Interviewer: The target is methylated-DNA--protein-cysteine methyltransferase from Xanthomonadaceae: MDSADEAKVWKVIRAIPAGTVLGYGEVGRLAGFPKRARWVAKLLASKTPAGLPWHRVLRSDGKIAFAEGSSGYERQLAALKKEGVEVRNGRVLKKRVVTEDEHLWGPPV

The starting nanobody, numbered sequentially along its chain, is: QLQLVESGGGLVQAGGSMRLSCAASRNIFGYGMGWHRQAPGKQRELVAKILLYVTYYADSVKGRFTISRDNTKNTVYLQMNSLKVEDTAVYYCAARLYYRTEPYWGQGTQVTVSS

The predicted pose of the binder on its target:
């Protein structure tokens, strides 16, 4: 995976609306790299561009990946709360984790 | 408020090609964008959709149609190749940002494929 591939990940993350969240695997898939959740997670852990809303990315089950009590956990929790996202027991409510179908037009009415 | 205007439709011979355009009134990069079509007497059906770097195509058009986006022009395209008479329909552009949010629709453009 090269810098052009990483740039696609950054563009996907910047497109996540405030007050919503997306899973690592969903970010990878929307960037054109399906089944790459671990790579996306490692990328975010190693390098994050200035101003990136990384706090909107977490596990697909809604769990914050940082250990509770860590500085990363507290920073993500605070950023999510500022956007009106409720977190309970280290987990965002499932209705706030956006799937690909929720971004794409076309599901049955 | 998002406005969508389709263009590029018309009459084409079977086996021919045509490109549809959908001009949006604002930046569409974060929107799920789609093309639907409705033939006379039939229900509107999804043809193709694009969100970020992911595309989807109905089986009936896969390999023949290509959806693409130009964010600098806020425009989505549908390149239609190897056209068949059964591709004759009114083609609609649609956009949606959130699941269960009602889509924005264009007014449609007629595509007629003659044998």
């Amino acid at each position: 995976m090269d810098s052009a591939d990483e740039a696609k990940v950054w563009k996907v993350i910047r497109a996540i609306p405030a007050g919503t969240v997306l899973g690592y695997g969903e970010v990878g898939r929307l960037a054109g790299f399906p089944k790459r959740a671990r790579w996306v997670a490692k990328l975010l852990a190693s390098k994050t561009p200035a101003g990136l809303p990384w706090h909107r990315v977490l596990r697909s089950d809604g769990k914050i990946a940082f250990a509770e009590g860590s500085s990363g956990y507290e920073r993500q929790l605070a950023a999510l709360k500022k956007e009106g996202v409720e977190v309970r027991n280290g987990r965002v409510l499932k209705k706030r984790v956006v799937t690909e179908d929720e971004h794409l037009w076309g599901p049955p009415v | 408020q998002l406005q969508l205007v389709e263009s590029g439709g018309g009459l084409v011979q079977a086996g021919g090609s045509m490109r549809l355009s959908c001009a949006a009134s604002r930046n569409i990069f974060g929107y799920g964008m789609g093309w639907h079509r409705q033939a006379p007497g039939k229900q509107r059906e999804l043809v193709a959709k694009i969100l970020l770097y992911v595309t989807y195509y109905a089986d009936s058009v896969k390999g023949r149609f290509t959806i693409s986006r130009d964010n600098t022009k806020n425009t989505v395209y549908l390149q239609m190749n190897s056209l068949k008479v059964e591709d004759t329909a009114v083609y609609y552009c649609a956009a949606r940002l959130y699941y269960r949010t009602e889509p924005y629709w264009g007014q449609g453009t007629q595509v007629t494929v003659s044998s």

Designer: Every structure and outcome here is a computed prediction, with no binding measured.

Interviewer: The first candidate is p.Tyr53Ile, in the binder's CDR2. The tyrosine lies against target Lys8, Lys11, Val12, Leu30 and Ala31, and shares a backbone hydrogen bond with Leu30. Is the edit predicted to be neutral for binding?

Designer: No, it's predicted to be highly detrimental, so the starting design remains the current lead. The binder can no longer be placed reliably. Isoleucine is hydrophobic, but probably too short to cover the surface that the ring spans.

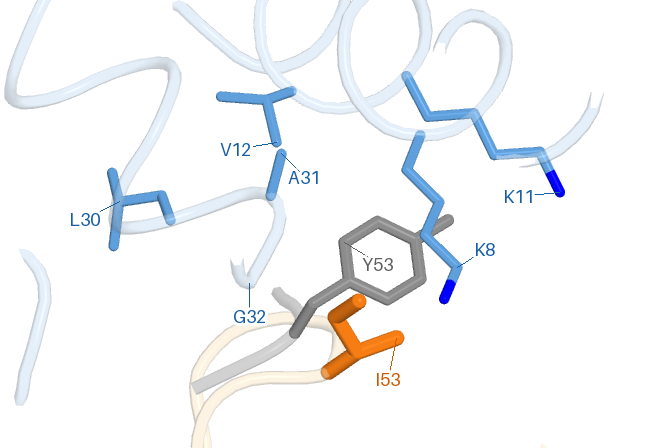
The p.Tyr53Ile variant is laid onto the earlier pose, with the old side chain gray, the new one orange, and target residues including Lys8, Lys11, Val12 and Leu30 blue. In every panel, a dashed line is a polar contact in that particular model; the text follows the consensus of the predictions, so the two can differ.

Interviewer: Also in CDR2, Leu51 touches target Leu30, His103 and Leu104. Is p.Leu51Thr predicted to be the better binder?

Designer: No, predicted far worse, with no dependable binding arrangement. Threonine is smaller and more polar, and likely a poor partner for the target's leucines.

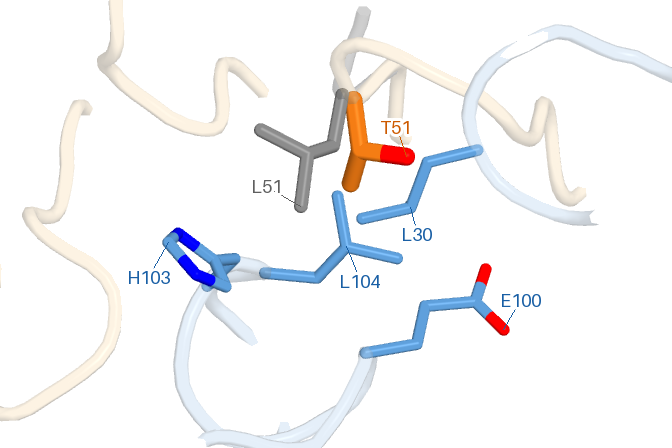
The p.Leu51Thr variant is laid onto the earlier pose beside target Leu30, His103 and Leu104.

Interviewer: In CDR3, Tyr98 rests on target loop residues Pro17 and Thr20. Does p.Tyr98Met strengthen or weaken the complex?

Designer: It strengthens the modelled complex and becomes the current lead. The binder shifts, and methionine meets target Ala15, Pro17 and Leu30. Binder Leu97 and Tyr99 pick up target Pro17 and Leu22, while binder His36, Lys49 and Leu51 release target Trp105, Leu104 and His103, respectively. A flexible chain may settle into this nonpolar patch more easily than a ring.

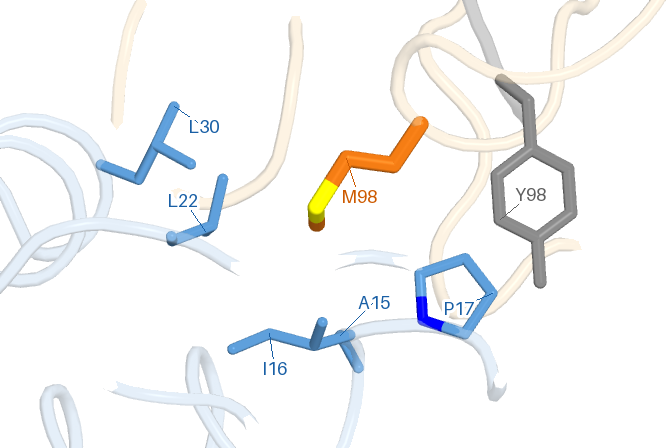
The p.Tyr98Met edit appears near target Ala15, Pro17 and Leu30, with the old binder laid onto the new pose.

Interviewer: Binder Leu51 now touches target Leu30. Tell me if p.Leu51Glu compromises binding.

Designer: Yes, predicted binding is severely compromised. Glutamate forms a salt bridge with target Arg29, but that apparently cannot repay the cost of putting a charge where a hydrophobic side chain sat.

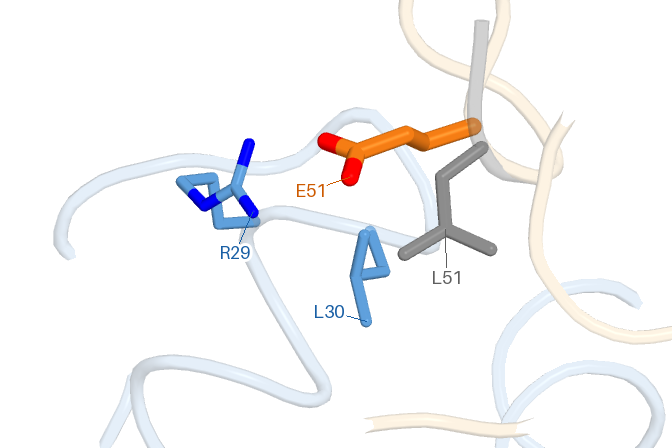
The p.Leu51Glu edit is shown with target Arg29 and Leu30.

Interviewer: In CDR1, Gly30 only grazes target Ala15. Is binding worse or better with p.Gly30Ile?

Designer: Much worse, by prediction. Isoleucine does contact Ala15, but the binder moves, and its Leu97 and Tyr99 lose target Pro17 and Leu22. The added bulk may push CDR3 out of place.

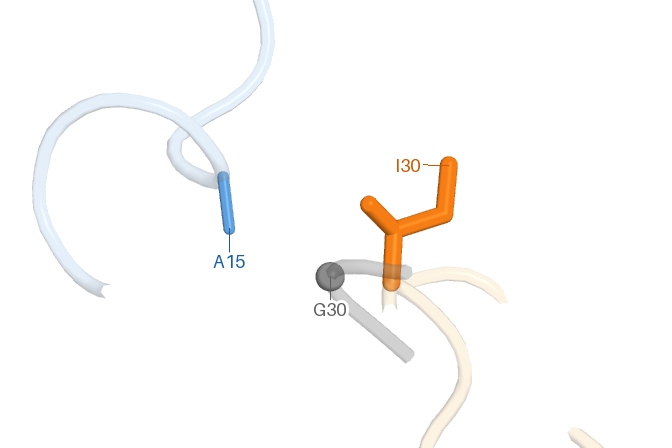
The p.Gly30Ile edit is shown beside target Ala15.

Interviewer: Gly32 in CDR1 and Ala94 in CDR3 both scarcely reach target Trp105. Is p.Gly32Leu + p.Ala94Phe neutral as far as binding goes?

Designer: No, it's predicted to be beneficial, and both edits join the current lead. Leu32 meets target Trp105, and Phe94 meets target Val109. Binder Leu51, Val54 and Tyr56 also gather around that tryptophan, while binder Arg96 stops lying against it. Filling empty space with nonpolar side chains probably helps, though neither edit can be credited alone.

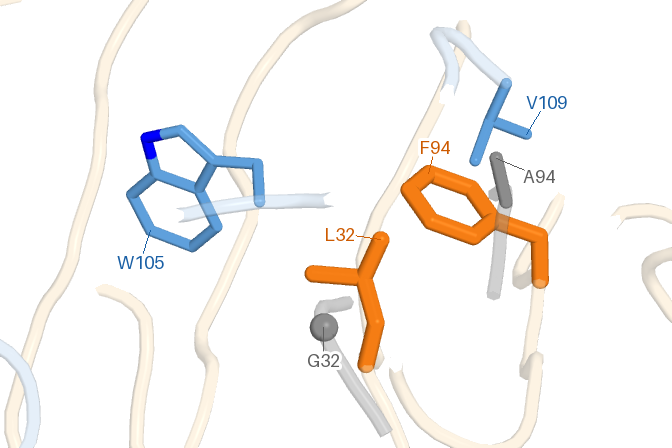
The p.Gly32Leu + p.Ala94Phe edits are shown with target Trp105 and Val109.

Interviewer: Binder Leu51 now bridges target Leu30 and Trp105. Is the p.Leu51Gly candidate predicted to bind better?

Designer: No, predicted far worse, and its position on the target becomes uncertain. Removing the side chain presumably leaves a hole between those hydrophobic residues.

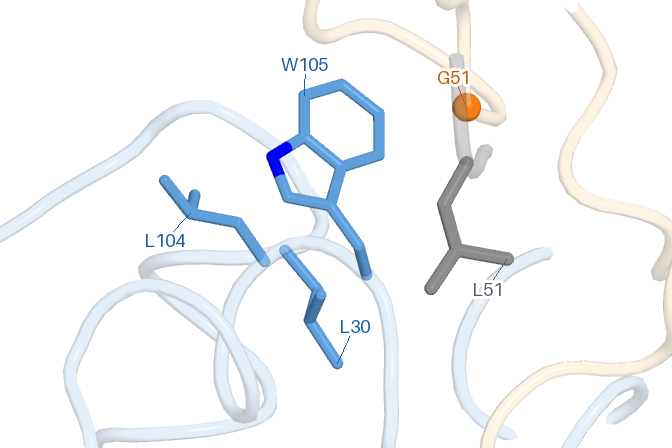
The p.Leu51Gly edit is shown with target Leu30, Leu104 and Trp105.

Interviewer: Binder Tyr53 still spans target Lys8, Lys11, Val12, Leu30 and Ala31. Does p.Tyr53Gln strengthen or weaken the complex?

Designer: It greatly weakens the predicted complex. Glutamine keeps the backbone hydrogen bond and touches target Leu30, Ala31 and Gly32, but loses the helix carrying Lys8, Lys11 and Val12. Together with the isoleucine result, this suggests that the broad aromatic ring matters.

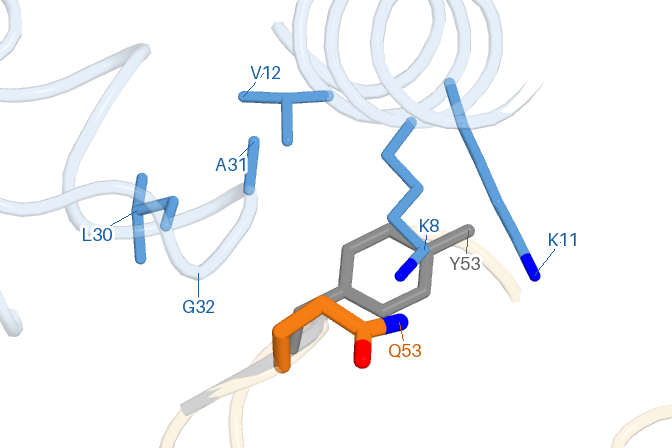
The p.Tyr53Gln edit is shown among target Lys8, Lys11, Val12, Leu30, Ala31 and Gly32.

Interviewer: In CDR2, Leu52 nestles among target Val12, Ala15 and Leu30. In CDR3, Arg96 hydrogen-bonds to the backbone of target Trp105 and Pro107 and leans on that proline. Tell me if p.Leu52Arg + p.Arg96Thr compromises binding.

Designer: Yes, predicted binding suffers badly, and no trustworthy placement emerges. A charge in a hydrophobic patch, the loss of arginine's reach at 96, or both could be responsible.

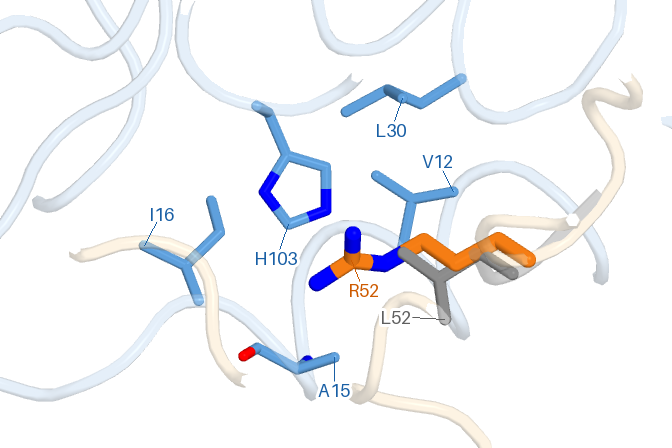
The p.Leu52Arg edit is shown near target Val12, Ala15 and Leu30.

Interviewer: Take binder Arg96 alone, with those same bonds to the target backbone. Is binding worse or better with p.Arg96Trp?

Designer: Far worse, as modelled. The ring lies along target Trp105, Gly106 and Pro107 without the hydrogen bonds. Binder Phe94, Pro103 and the binder's own Trp105 gain target Pro107, but Phe94 loses target Val109, and binder Val54 and Tyr56 lose target Trp105. The bulky ring seems to reseat the target's tail less favorably.

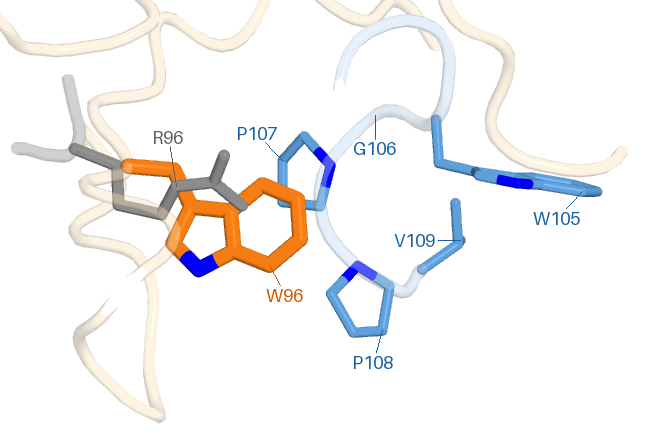
The p.Arg96Trp edit is shown along target Trp105 through Val109.

Interviewer: Is p.Arg96Asn, which swaps that backbone-binding arginine for a small amide, a neutral change?

Designer: No, it's predicted to be detrimental. Asparagine makes no lasting target contact, probably because it is too short. Binder Tyr99 also trades target Trp105, Gly106 and a hydrogen bond to the Leu104 backbone for target Val98 and a hydrogen bond to Glu26.

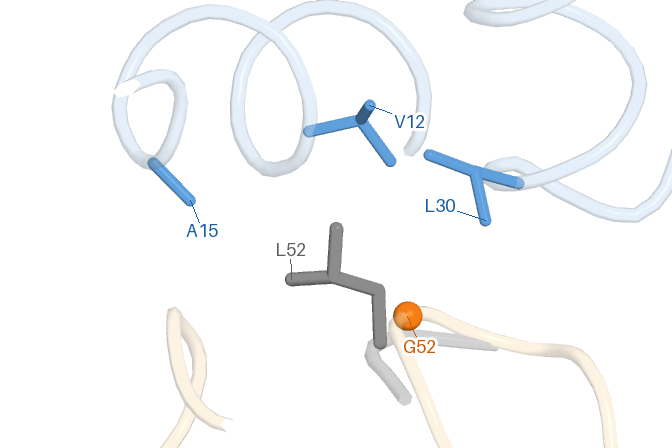
The p.Leu52Gly edit is shown with target Val12, Ala15 and Leu30.

Interviewer: So where does that leave p.Leu52Gly?

Designer: That candidate comes ahead of p.Arg96Asn in the series, and both face the same current lead. Binder Leu52 touches target Val12, Ala15 and Leu30, and with glycine there the predicted binding is far worse. Glycine merely brushes Leu30, while binder Tyr53 loses target Lys11 and binder Tyr99 stops resting on target Leu104. Leucine's bulk likely anchors CDR2. Neither this edit nor p.Arg96Asn is carried forward.

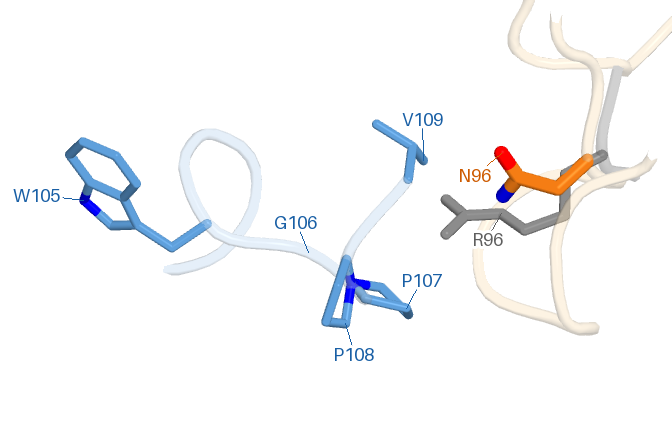
The p.Arg96Asn edit is shown along target Trp105 through Val109.

Interviewer: In CDR3, Tyr99 touches target Thr20, Leu22, Leu104, Trp105 and Gly106, and hydrogen-bonds to the backbone of His103 and Leu104. Does p.Tyr99Gly strengthen or weaken the complex?

Designer: It strengthens the predicted complex and enters the current lead. Glycine only skims target Thr20, but binder Met98 gains target Ile16 and Leu22, and binder Phe29 gains target Arg14. The lost contacts don't explain an improvement; perhaps a smaller, more flexible residue lets its neighbor fit better.

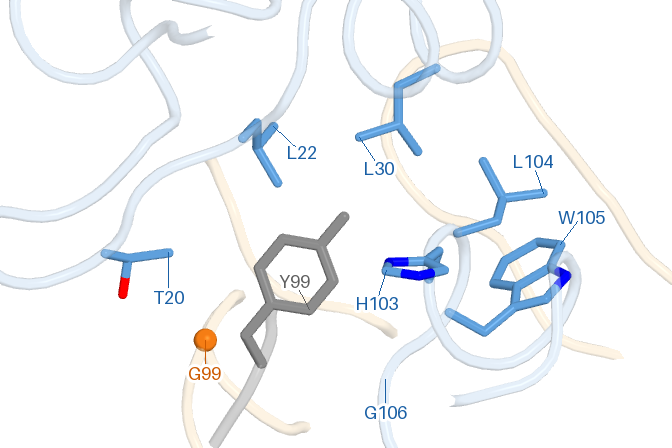
The p.Tyr99Gly edit is shown with target Thr20, Leu22 and His103 through Gly106.

Interviewer: Binder Leu32 sits against target Trp105. Tell me if p.Leu32Ile compromises binding.

Designer: Yes, predicted binding is compromised. Isoleucine still touches the tryptophan, so the contacts don't explain the drop. Branching closer to the backbone may suit this space less well.

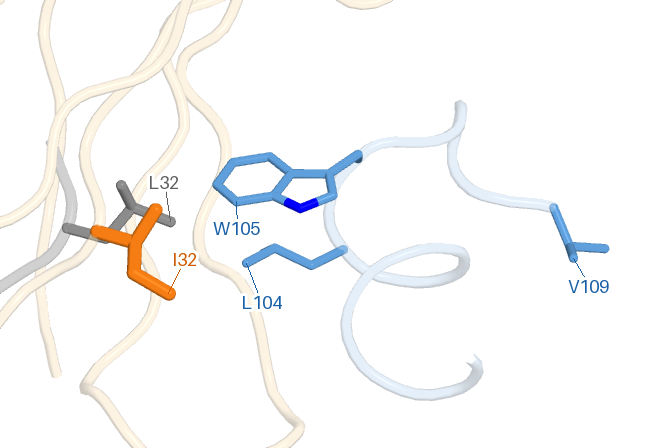
The p.Leu32Ile edit is shown with target Leu104, Trp105 and Val109.

Interviewer: Binder Phe94 contacts target Val109. Is binding worse or better with p.Phe94Ile?

Designer: Worse, in the prediction. Isoleucine has no steady partner on the target, and the binder shifts. Its Arg100 gains a hydrogen bond to the backbone of target Ala18, but its Leu51, Val54 and Tyr56 lose target Trp105. Phenylalanine's reach may help hold the target's tail in place.

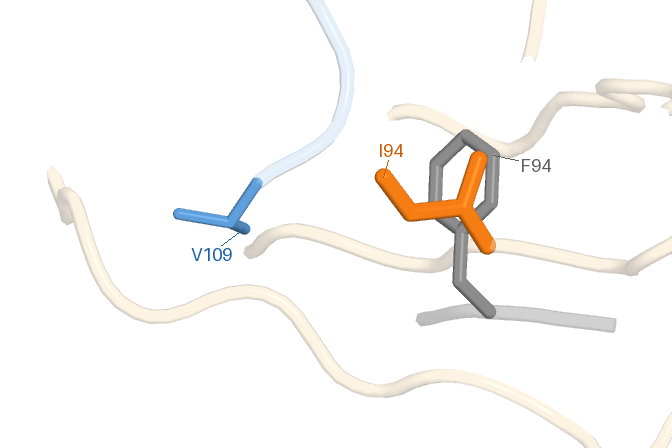
The p.Phe94Ile edit is shown beside target Val109.

Interviewer: Phe29 in CDR1 covers target Lys11, Arg14 and Ala15, while Ile50 in CDR2 hardly meets target Trp105. Is p.Phe29Leu + p.Ile50Leu neutral for binding?

Designer: Yes, predicted about neutral, so the current lead stays. Leu29 keeps Lys11 and Ala15 but not Arg14, and Leu50 remains marginal. The Arg14 contact appears dispensable, at least in this pairing.

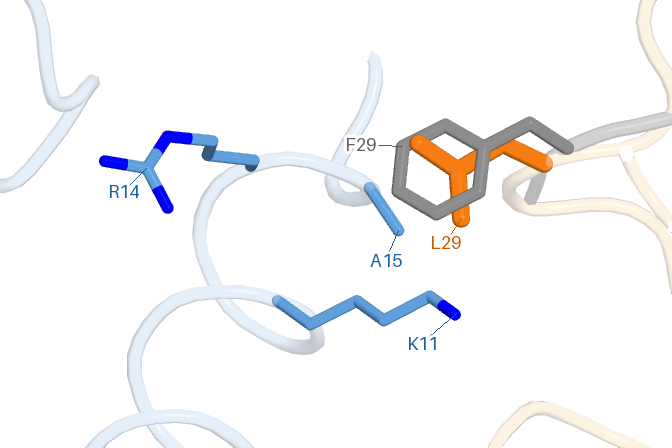
The p.Phe29Leu edit is shown with target Lys11, Arg14 and Ala15.

Interviewer: In CDR2, Lys49 lies against target Trp105. Is p.Lys49Met predicted to be the better binder?

Designer: No, predicted far worse. Methionine keeps that contact, and binder Arg96 stops leaning on target Pro107, which hardly explains so large a drop. Lysine's positive charge may interact favorably with the aromatic ring, something methionine cannot copy.

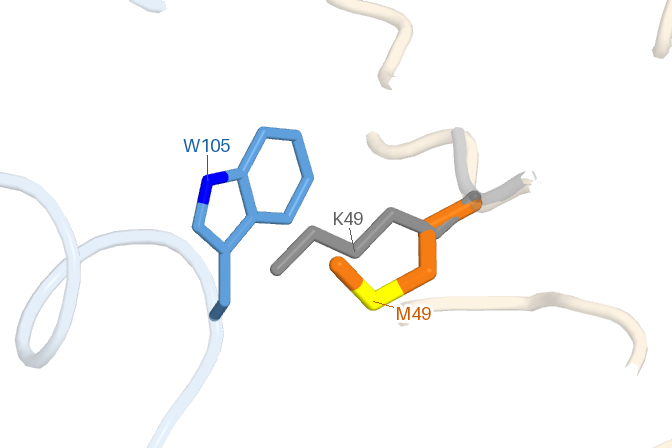
The p.Lys49Met edit is shown beside target Trp105.

Interviewer: Binder Leu52 still sits among target Val12, Ala15 and Leu30. Does p.Leu52Met strengthen or weaken the complex?

Designer: It's predicted to do neither appreciably, and leucine stays. Methionine reaches the same residues, probably because it offers similar hydrophobic bulk. Binder Met98 trades target Ala15 for Thr20, and binder Arg100 bonds to the backbone of target Ala18, while binder Phe29 and Tyr53 lose target Arg14 and Lys11, respectively.

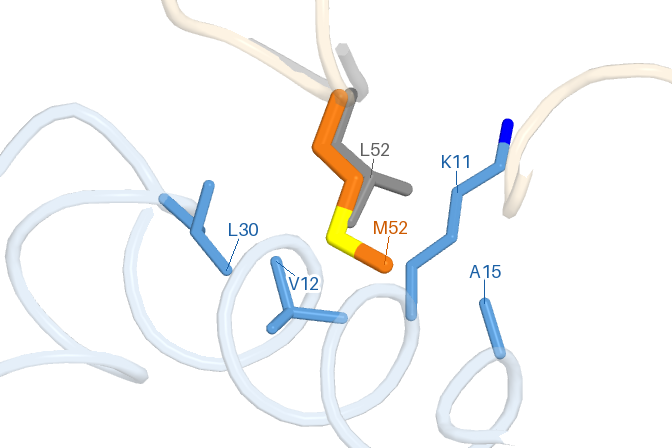
The p.Leu52Met edit is shown with target Lys11, Val12, Ala15 and Leu30.

Interviewer: In CDR2, Tyr56 flanks target Trp105. Tell me if p.Tyr56Thr compromises binding.

Designer: Yes, computed binding is weaker. Threonine scarcely reaches the tryptophan, and binder Phe94 and Arg96 no longer rest against target Val109 and Pro107. The tyrosine ring likely helps steady that whole stretch.

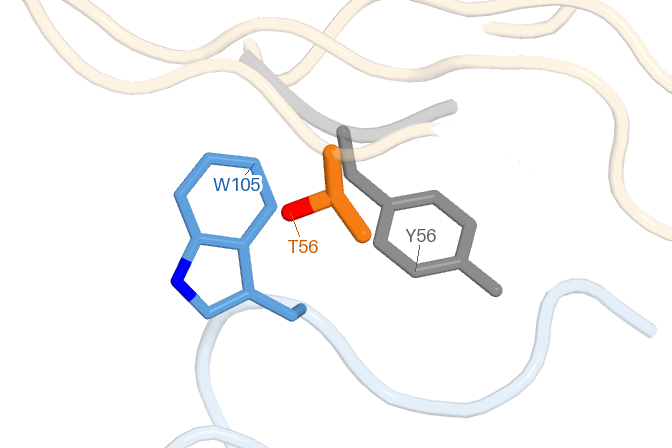
The p.Tyr56Thr edit is shown beside target Trp105.

Interviewer: Which candidate is best overall?

Designer: The one carrying p.Gly32Leu + p.Ala94Phe + p.Tyr98Met + p.Tyr99Gly. It is predicted to bind far better than the start, and its interface is modelled with confidence. Its sequence is: QLQLVESGGGLVQAGGSMRLSCAASRNIFGYLMGWHRQAPGKQRELVAKILLYVTYYADSVKGRFTISRDNTKNTVYLQMNSLKVEDTAVYYCFARLMGRTEPYWGQGTQVTVSS

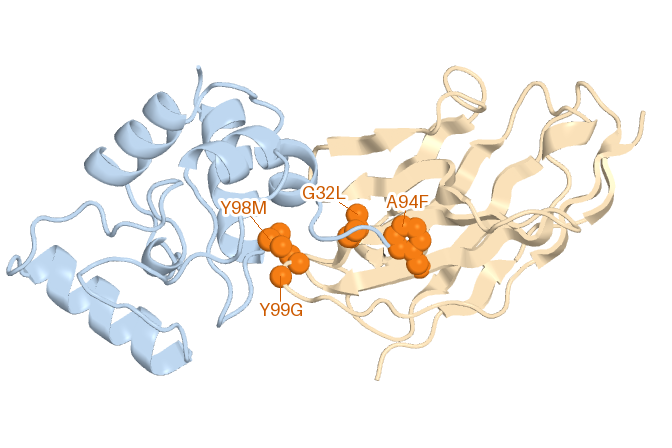
The whole final complex shows the target in pale blue and the binder in pale orange, with side chains that differ from the start as orange spheres.

Interviewer: What does this target want from a binder?

Designer: The predictions favor well-fitted hydrophobic coverage. Against the target's helices around Val12 and Leu30, that means an aromatic ring at binder position 53, leucine at 51, and leucine or methionine at 52. Around target Trp105, they favor binder Leu32, Tyr56 and the positively charged Lys49. Along the target's tail, they favor binder Arg96 for its backbone hydrogen bonds and Phe94 for its reach to target Val109. Near target Pro17, they prefer a flexible Met98 with a small Gly99 beside it.

They argue against shrinking or charging the hydrophobic CDR2 anchors, adding bulk at binder position 30, replacing Lys49 or Arg96, and using isoleucine at 32 or 94. A new contact is no guarantee of better predicted binding, so each edit is best judged by what happens across the whole interface.